Computational notebook: a 74-residue minibinder against a GST C-terminal domain-containing protein from Cyclorrhapha

Target, GST C-terminal domain-containing protein: MGAPLEESKKSKLNEALYWLESMLKGRTWLAAEHFTIADLTCGVTVSQIEAFEFDLRSYPKVRDWLQRFKDELEPYGYQEINQSGAEVLAEMFKAKLLK

Starting binder, the first working design: SFSFFFKKSNEIAFEIIKKYKEEHPGDKEVEAAYQFAEALVNGDEEKLKELLKDPEIAKNAEKYLKFIYILSYN

A model of the two together, with the target as the first chain:
Amino acid sequence: MGAPLEESKKSKLNEALYWLESMLKGRTWLAAEHFTIADLTCGVTVSQIEAFEFDLRSYPKVRDWLQRFKDELEPYGYQEINQSGAEVLAEMFKAKLLK
Amino acid sequence: SFSFFFKKSNEIAFEIIKKYKEEHPGDKEVEAAYQFAEALVNGDEEKLKELLKDPEIAKNAEKYLKFIYILSYN
């Protein structure tokens, strides 16, 4: 599975996650001292990156923030939505529809 | 390209904010987040442009837009 397309996608994921890690330096949430649309939209996206089993070990602030995101949204059905997203992503991996 | 990935992510975000809005009636920031997420799901570029004229919405959305730009534009 060492296709050039996969490597390019890994590079973009690492670039984006690195940027996100730097934005969380000294912060609980991305845009304010409270949960905002920035956390919602980025958090859903990073949660799906995690569902791909992408390695997040190099981004400890992102990992901590992602857990806070999950805890914040648990009352609103985050686990059901995350499982649905994981199912769709598994089908995309099988069909190689990620571009 | 992550285009299908972002479409699914936007749908998930919209479902979450719908539930979140029900628990926060009258919250202007939550209403703005709802409208932003709705516009993302619908691909409604005109609505997104209108929403981003509000400096508070633009400020809060900036980090998301930059994050998505890094992931998708190249």
């Amino acid at each position: 599975m060492g296709a050039p397309l996969e490597e390019s996608k890994k590079s973009k994921l690492n670039e984006a996650l690195y940027w996100l890690e730097s934005m969380l330096k000294g912060r609980t949430w991305l845009a304010a001292e409270h949960f905002t649309i920035a956390d919602l939209t980025c958090g859903v996206t990073v949660s799906q990156i995690e569902a791909f089993e992408f390695d997040l070990r190099s981004y400890p602030k992102v990992r901590d923030w992602l857990q806070r995101f999950k805890d914040e949204l648990e009352p609103y059905g985050y686990q059901e939505i995350n499982q649905s997203g994981a199912e769709v992503l598994a089908e995309m991996f099988k069909a190689k529809l990620l571009k | 390209s992550f285009s299908f990935f972002f479409k699914k992510s936007n749908e998930i975000a919209f479902e979450i904010i719908k539930k979140y809005k029900e628990e926060h009636p009258g919250d202007k920031e939550v209403e703005a987040a709802y409208q932003f997420a709705e516009a993302l799901v619908n691909g409604d570029e005109e609505k997104l442009k209108e929403l981003l004229k509000d400096p508070e919405i633009a400020k809060n959305a900036e980090k998301y837009l930059k994050f998505i730009y890094i992931l998708s534009y190249n």

All structures and outcomes below came from computation; nothing here was measured at the bench.

1. The first mutant carried tyrosine in place of Phe67, on the binder's fourth helix. In the working design, Phe67 sat among the target's Ala16, Trp19, Leu20, Cys42, Thr45 and Val46, a mostly greasy setting. Against the target, the Tyr67 mutant was predicted to perform far worse than the working design, which stayed as it was. The model did not settle on a trustworthy placement for the mutant, so no new contacts can be described. Tyrosine is phenylalanine plus a hydroxyl group, and the likely trouble was fitting that extra polar group into a snug, oily pocket.

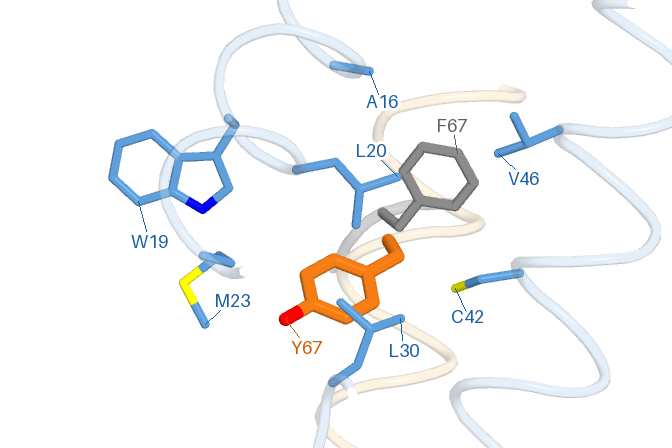
Tyrosine in place of the binder's Phe67, with the old side chain in gray, the new one in orange and the target's Ala16, Trp19, Leu20, Met23, Leu30, Cys42 and Val46 in blue. Each close-up shows one of several predicted models, with close polar atoms joined by dashes; the text goes by what most predictions agree on, which may be fewer bonds.

2. The next mutant combined two edits: methionine in place of Ile16 on helix 1, and glutamate in place of Leu71 on helix 4. Ile16 had packed against the target's Leu40, Leu73, Tyr78 and Ile81; Leu71 had rested on the target's Leu13 and Ala16. Predicted affinity for the target after the two edits: greatly reduced. The working design was kept. The mutant's predicted pose was too uncertain to read contacts from. A charged glutamate facing target leucine and alanine is a plausible cause, but the two edits were never separated, so methionine may have shared in the loss.

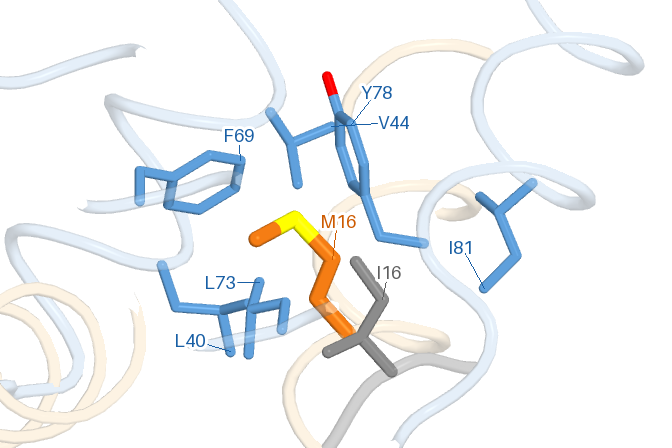
Methionine in place of the binder's Ile16, with the mutant laid onto the earlier design's pose near the target's Leu40, Val44, Phe69, Leu73, Tyr78 and Ile81.

3. This mutant had leucine in place of Phe2, near the start of helix 1, and arginine in place of Phe36 on helix 2. Phe2 had lain over the target's Lys9 and Leu13, while Phe36 had touched the target's Ile37. For this double mutant, predicted binding affinity declined, and neither edit was carried forward. Its placement on the target was again unreliable. Both edits removed an aromatic ring, and arginine also brought charge towards an isoleucine; the loss probably lay somewhere in those changes, though the pair does not show where.

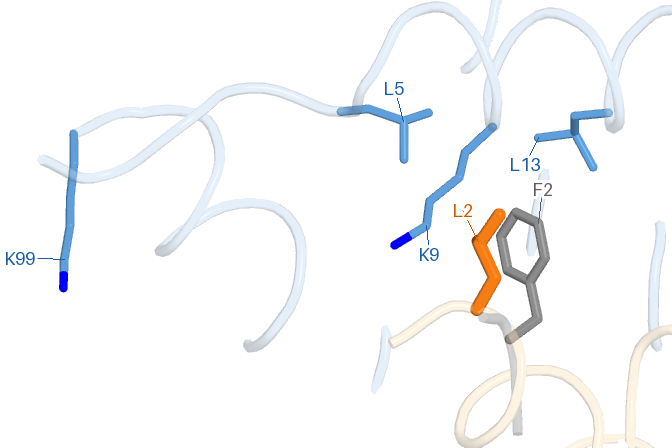
Leucine in place of the binder's Phe2, near the target's Leu5, Lys9, Leu13 and Lys99.

4. Here valine replaced Ala13 on helix 1, and glutamate replaced Phe67. Ala13 had made only slight contact with the target's Leu40 and Val44. Phe67 still filled the setting described in the first entry, between the target's Trp19, Leu20, Cys42 and their neighbours. Against the target, the Val13 and Glu67 mutant was predicted to perform far worse than the working design, which remained unchanged. No dependable interface was predicted for it. Putting a negative charge where an aromatic ring had been buried among mainly nonpolar residues is the likelier reason, although valine's part was not tested alone.

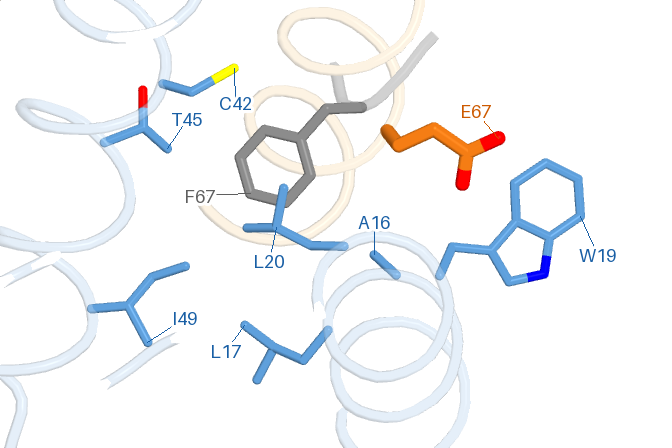
Glutamate in place of the binder's Phe67, near the target's Ala16, Leu17, Trp19, Leu20, Cys42, Thr45 and Ile49.

5. Two edits went in together: phenylalanine in place of Ser1, in the loop at the binder's start, and histidine in place of Glu29 on helix 2. Ser1 had only grazed the target's Lys9, Leu98 and Lys99; Glu29 had hydrogen-bonded to the target's His34. Predicted affinity for the target after these edits: essentially unchanged. The working design stayed in place. Phe1 now packed on the target's Lys9 and Phe93, and His29 kept a hydrogen bond to target His34 while also packing against it. Elsewhere, the binder's Lys8 reached target Leu89, Tyr20 hydrogen-bonded to target Glu72, and Asn60 touched target Ala31. These added contacts brought no predicted gain, and the contact list does not explain why.

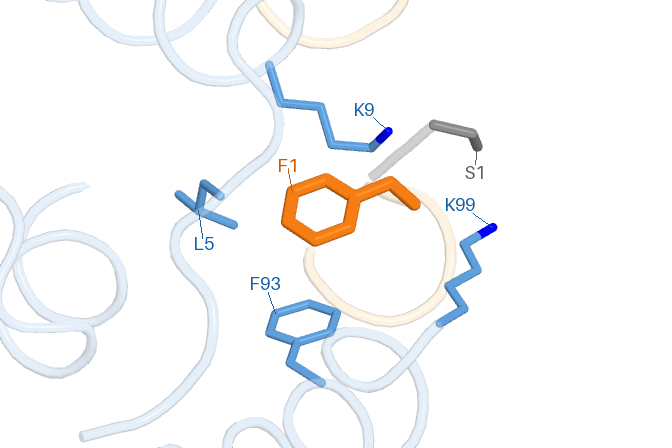
Phenylalanine in place of the binder's Ser1, near the target's Leu5, Lys9, Phe93 and Lys99.

6. The single edit was methionine in place of Ala33 on helix 2. Alanine's short side chain had reached only the target's Ile37. For the Met33 mutant, predicted binding affinity improved by a large margin, and this mutant became the working design. Met33 kept hold of target Ile37 and added contact with target Phe35 and Thr36; the binder's Asn60 also came to rest on target Ala31. The longer nonpolar side chain probably covered target surface that alanine had left exposed.

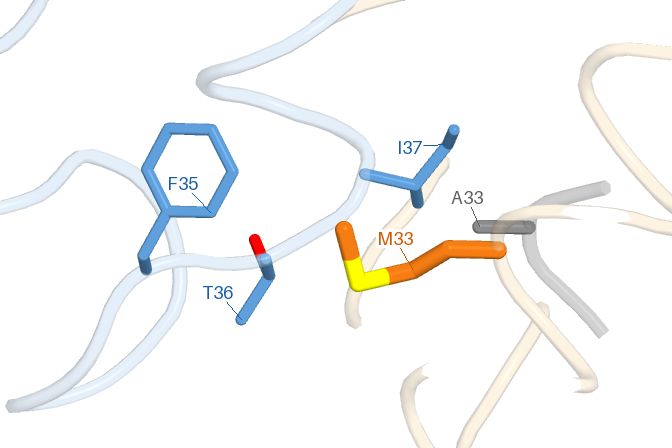
Methionine in place of the binder's Ala33, near the target's Phe35, Thr36 and Ile37.

7. Building on Met33, this mutant put leucine in place of Ile16 and methionine in place of Tyr20, both on helix 1. In the new working design, Ile16 packed on the target's Leu40 and Leu73; Tyr20 hydrogen-bonded to target Glu72 and packed on target Leu73 and Tyr76. Against the target, the Leu16 and Met20 mutant was predicted to perform better than the working design, and both edits were carried forward. Leu16 kept target Leu40 and now met target Tyr78 and Ile81. Met20 kept target Tyr76 but gave up the bond to Glu72, while the binder's His24 gained a hydrogen bond to target Tyr76. Leucine has the same number of carbons as isoleucine, branched differently, and that shape may have suited the site better; the separate contribution of each edit remains unknown.

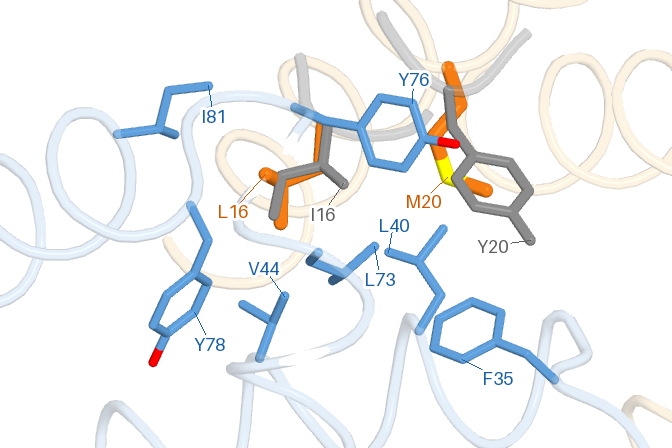
Leucine in place of the binder's Ile16 and methionine in place of its Tyr20, near the target's Phe35, Leu40, Val44, Leu73, Tyr76, Tyr78 and Ile81.

8. Asparagine was placed at position 29 of helix 2, in place of the Glu29 that hydrogen-bonded to target His34. Predicted affinity for the target after this edit: about the same. The edit was not kept. Asn29 hydrogen-bonded instead to the backbone of target Phe35, and the binder's Met33 picked up contact with target Leu40. One polar contact seems to have stood in for another, which would fit the level result.

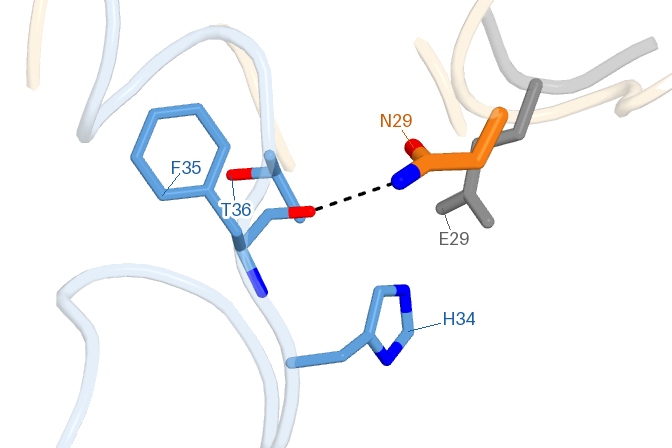
Asparagine in place of the binder's Glu29, near the target's His34, Phe35 and Thr36.

9. Asparagine replaced Ser9 on helix 1. The serine had formed a hydrogen bond with target Gln48. For the Asn9 mutant, predicted binding affinity held steady, and the working design kept its serine. Asn9 packed on target Val44 and Gln48, but the hydrogen bond was no longer seen. The extra packing may have offset the lost bond.

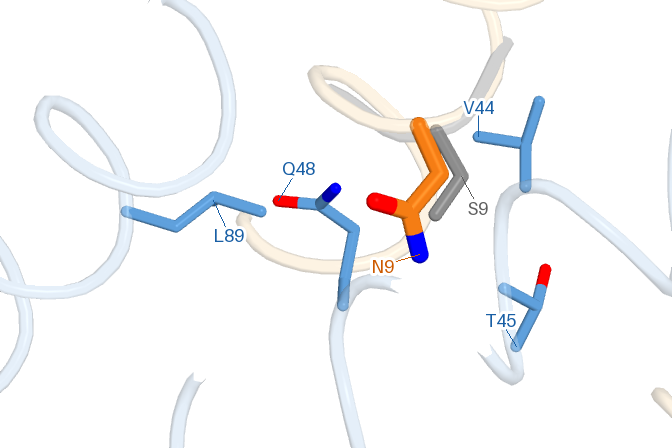
Asparagine in place of the binder's Ser9, near the target's Val44, Thr45, Gln48 and Leu89.

10. Methionine took the place of Phe5 on helix 1. The phenylalanine had packed against the target's Thr45, Gln48, Ile49, Phe52 and Leu89. Against the target, the Met5 mutant was predicted to perform better than the working design, and it took over that role. Met5 still packed on target Gln48, Ile49 and Phe52, but its contacts with Thr45 and Leu89 were gone, as was the binder Ile12's contact with target Gln48. A shorter contact list does not account for a gain; perhaps methionine's flexible, unbranched chain settled there with less strain than a rigid ring.

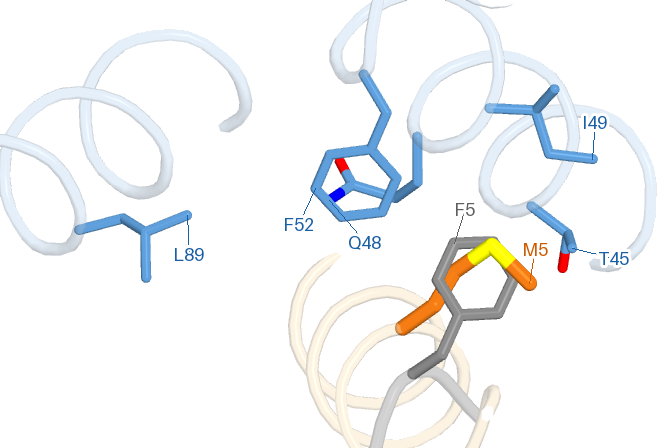
Methionine in place of the binder's Phe5, near the target's Thr45, Gln48, Ile49, Phe52 and Leu89.

11. Aspartate replaced Ile70 on helix 4. The isoleucine had nestled against the target's Glu15, Ala16 and Trp19. Predicted affinity for the target after this edit: greatly reduced. The working design was retained. Asp70 held no lasting contact with the target. Elsewhere, the binder's Phe2 lost target Lys12 and Met5 lost target Ile49, while Phe6 gained target Thr45. Aspartate is shorter and negatively charged, so it likely gave up the nonpolar packing and placed its charge unfavourably near target Glu15.

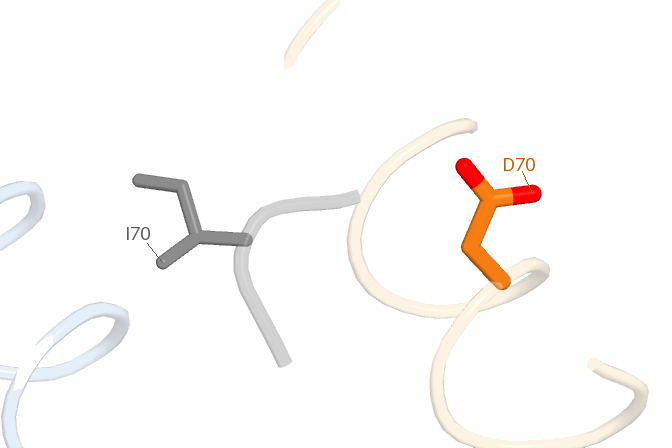
Aspartate in place of the binder's Ile70, with the old binder laid onto the new pose and no target residue close enough to be drawn.

12. Methionine replaced Phe4 on helix 1, where the ring had packed on target Leu89. For the Met4 mutant, predicted binding affinity held steady, so the edit was set aside. Met4 turned up against target Met92 instead, and the binder's Met5 added contact with target Thr45. Swapping one large nonpolar side chain for another seems to have been tolerated here.

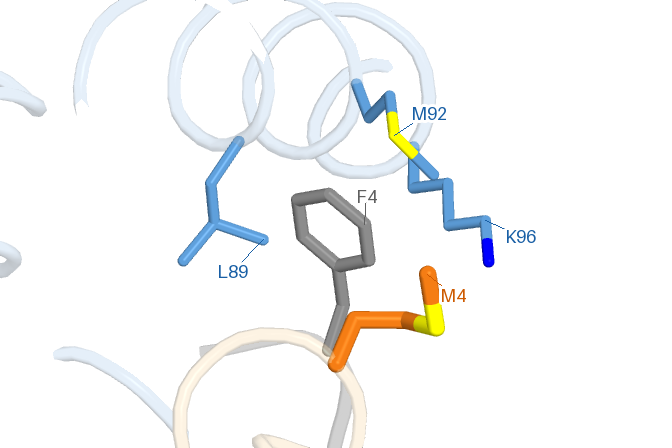
Methionine in place of the binder's Phe4, near the target's Leu89, Met92 and Lys96.

13. Serine replaced Asn74, the last residue of the binder, in its closing loop. The backbone of Asn74, not its side chain, had hydrogen-bonded to target Lys12. Against the target, the Ser74 mutant was predicted to perform on par with the working design, which was left alone. Ser74 only skimmed target Lys12 and Glu15, and the neighbouring binder residue Tyr73 also lost its backbone hydrogen bond to Lys12. These bonds at the chain's end probably contributed little to the predicted binding.

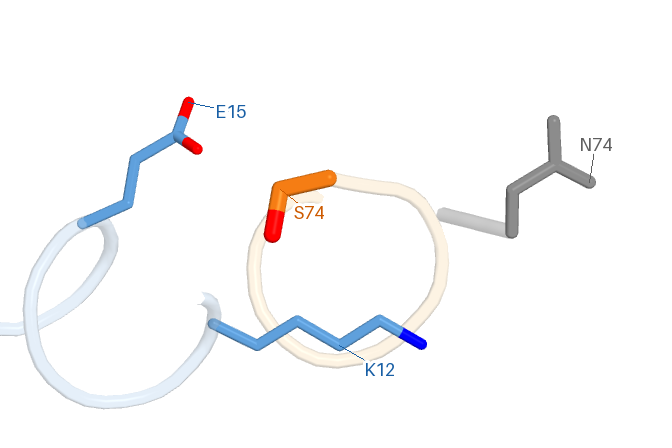
Serine in place of the binder's Asn74, with the old binder laid onto the new pose near the target's Lys12 and Glu15.

14. Alanine replaced Met5, returning to a helix 1 position already edited once. Met5 had packed on target Gln48, Ile49 and Phe52. Predicted affinity for the target after this edit: reduced. Methionine stayed. Ala5 made only faint contact with target Phe52, and the binder's Phe4 let go of target Leu89. Alanine was probably too small to fill the space that methionine had occupied.

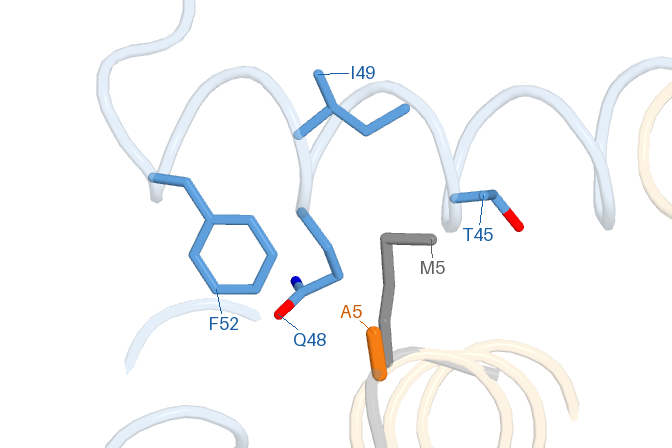
Alanine in place of the binder's Met5, near the target's Thr45, Gln48, Ile49 and Phe52.

15. Two edits were paired: glycine in place of Ile17 on helix 1, and glutamate in place of Lys63 on helix 4. Ile17 had packed on target Leu40. Lys63 had packed on target Trp19, Met23 and Leu30 and hydrogen-bonded to Leu30's backbone, with its positive charge close to that of target Arg27. For the double mutant, predicted binding affinity held steady, and the working design went on without either edit. Gly17 had no lasting target contact; Glu63 kept target Trp19 and Leu30, and the binder's Met20 gained target Leu73. Removing the like charges near Arg27 could have balanced some lost packing, but the pair cannot confirm it.

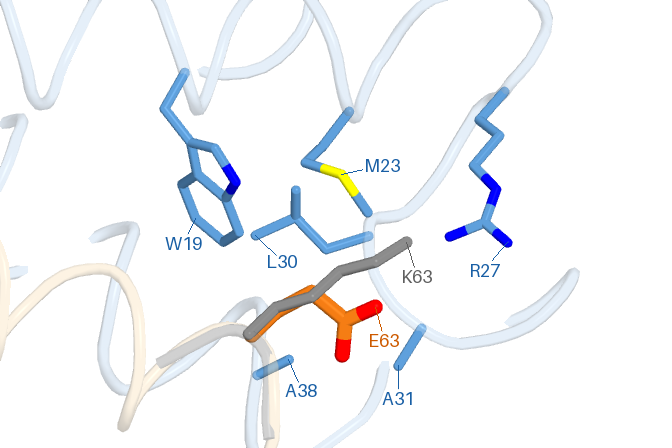
Glutamate in place of the binder's Lys63, near the target's Trp19, Met23, Arg27, Leu30, Ala31 and Ala38.

16. This mutant had lysine in place of Leu16 on helix 1 and arginine in place of Tyr64 on helix 4. Leu16 had packed on target Leu40, Tyr78 and Ile81, and Tyr64 on target Thr41 and Cys42. Against the target, the Lys16 and Arg64 mutant was predicted to perform far worse than the working design, which was kept. The model could not place this mutant convincingly. Lysine's charge was probably a poor match for the largely nonpolar surroundings of position 16, but arginine's share of the loss is unknown.

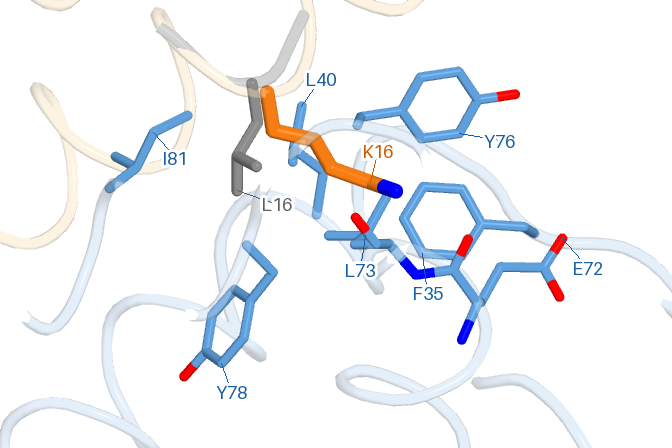
Lysine in place of the binder's Leu16, with the mutant laid onto the earlier design's pose near the target's Phe35, Leu40, Glu72, Leu73, Tyr76, Tyr78 and Ile81.

17. Valine replaced Lys63, this time as a lone edit. The lysine still packed on target Trp19, Met23 and Leu30, hydrogen-bonded to Leu30's backbone and lay near target Arg27. Predicted affinity for the target after this edit: about unchanged. Lysine was retained. Val63 packed on target Trp19, Leu30 and Ala38, while the binder's Phe2 lost target Lys12. Relief from the like charges may have made up for the lost hydrogen bond.

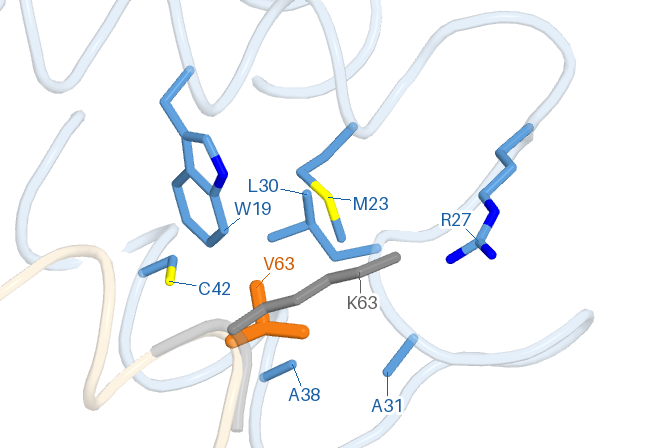
Valine in place of the binder's Lys63, near the target's Trp19, Met23, Arg27, Leu30, Ala31, Ala38 and Cys42.

18. Alanine replaced Lys8 on helix 1, where the lysine had only lightly touched target Gln48 and Gly85. For the Ala8 mutant, predicted binding affinity held steady, and the edit was not adopted. Ala8 packed on target Leu89; nearby, the binder's Phe4 gained target Lys96 and Met5 gained target Thr45. The lysine had little contact to lose, which may be why its removal mattered so little.

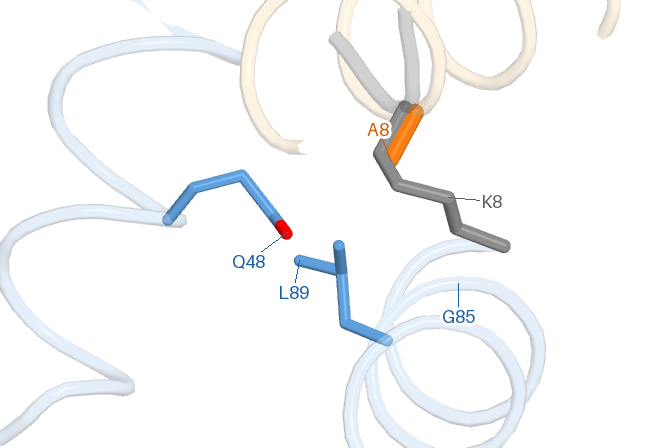
Alanine in place of the binder's Lys8, near the target's Gln48, Gly85 and Leu89.

The best design overall was therefore the working design reached with methionine in place of Phe5. It differed from the start by Met5, Leu16, Met20 and Met33, and was predicted to bind far better than the starting binder.

Final binder: SFSFMFKKSNEIAFELIKKMKEEHPGDKEVEAMYQFAEALVNGDEEKLKELLKDPEIAKNAEKYLKFIYILSYN

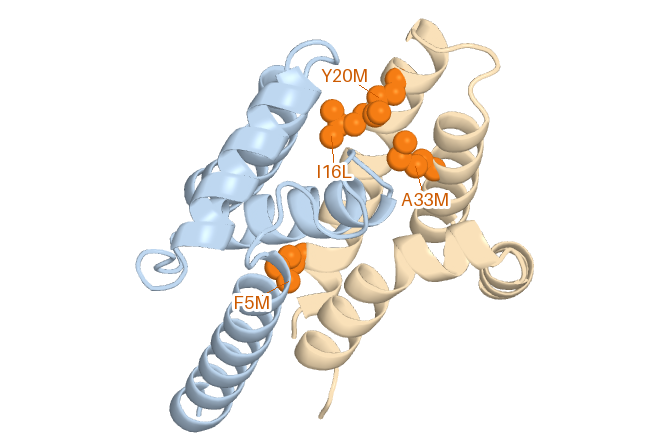
The whole final complex, with the target in pale blue, the binder in pale orange and the side chains that differ from the start as orange spheres.

What the predictions favored was a nonpolar binder face with side chains of particular sizes. On helix 4, position 67 called for phenylalanine: tyrosine alone was much worse, and glutamate, tested alongside another edit, was too. Position 70 wanted a nonpolar side chain such as isoleucine beside target Ala16 and Trp19, and aspartate was to be avoided. Leucine at 71 and tyrosine at 64 are sensible to keep, though their replacements were tested only in losing pairs.

On helix 1, position 5 favored methionine over both the bulkier phenylalanine and the smaller alanine. Position 16 sat well with leucine, with lysine a likely poor choice; the evidence against methionine is weaker, and every edit there came with a partner. Methionine at 20 belonged to an improving pair, so its own value is unproven. On helix 2, methionine at 33 had the clearest support, reaching target Phe35, Thr36 and Ile37 where alanine met only Ile37. Phenylalanine at 2 and 36 is worth keeping, with the doubt that both were changed together.

Positions 4, 8, 9, 29, 63 and 74 looked tolerant of the particular replacements tried, which makes them reasonable places to adjust other properties. The broad caution is against putting charge into the nonpolar contacts around target Ala16, Trp19 and Leu20, and probably around target Leu40 and Ile81. A longer contact list alone was no guarantee of a better predicted binder.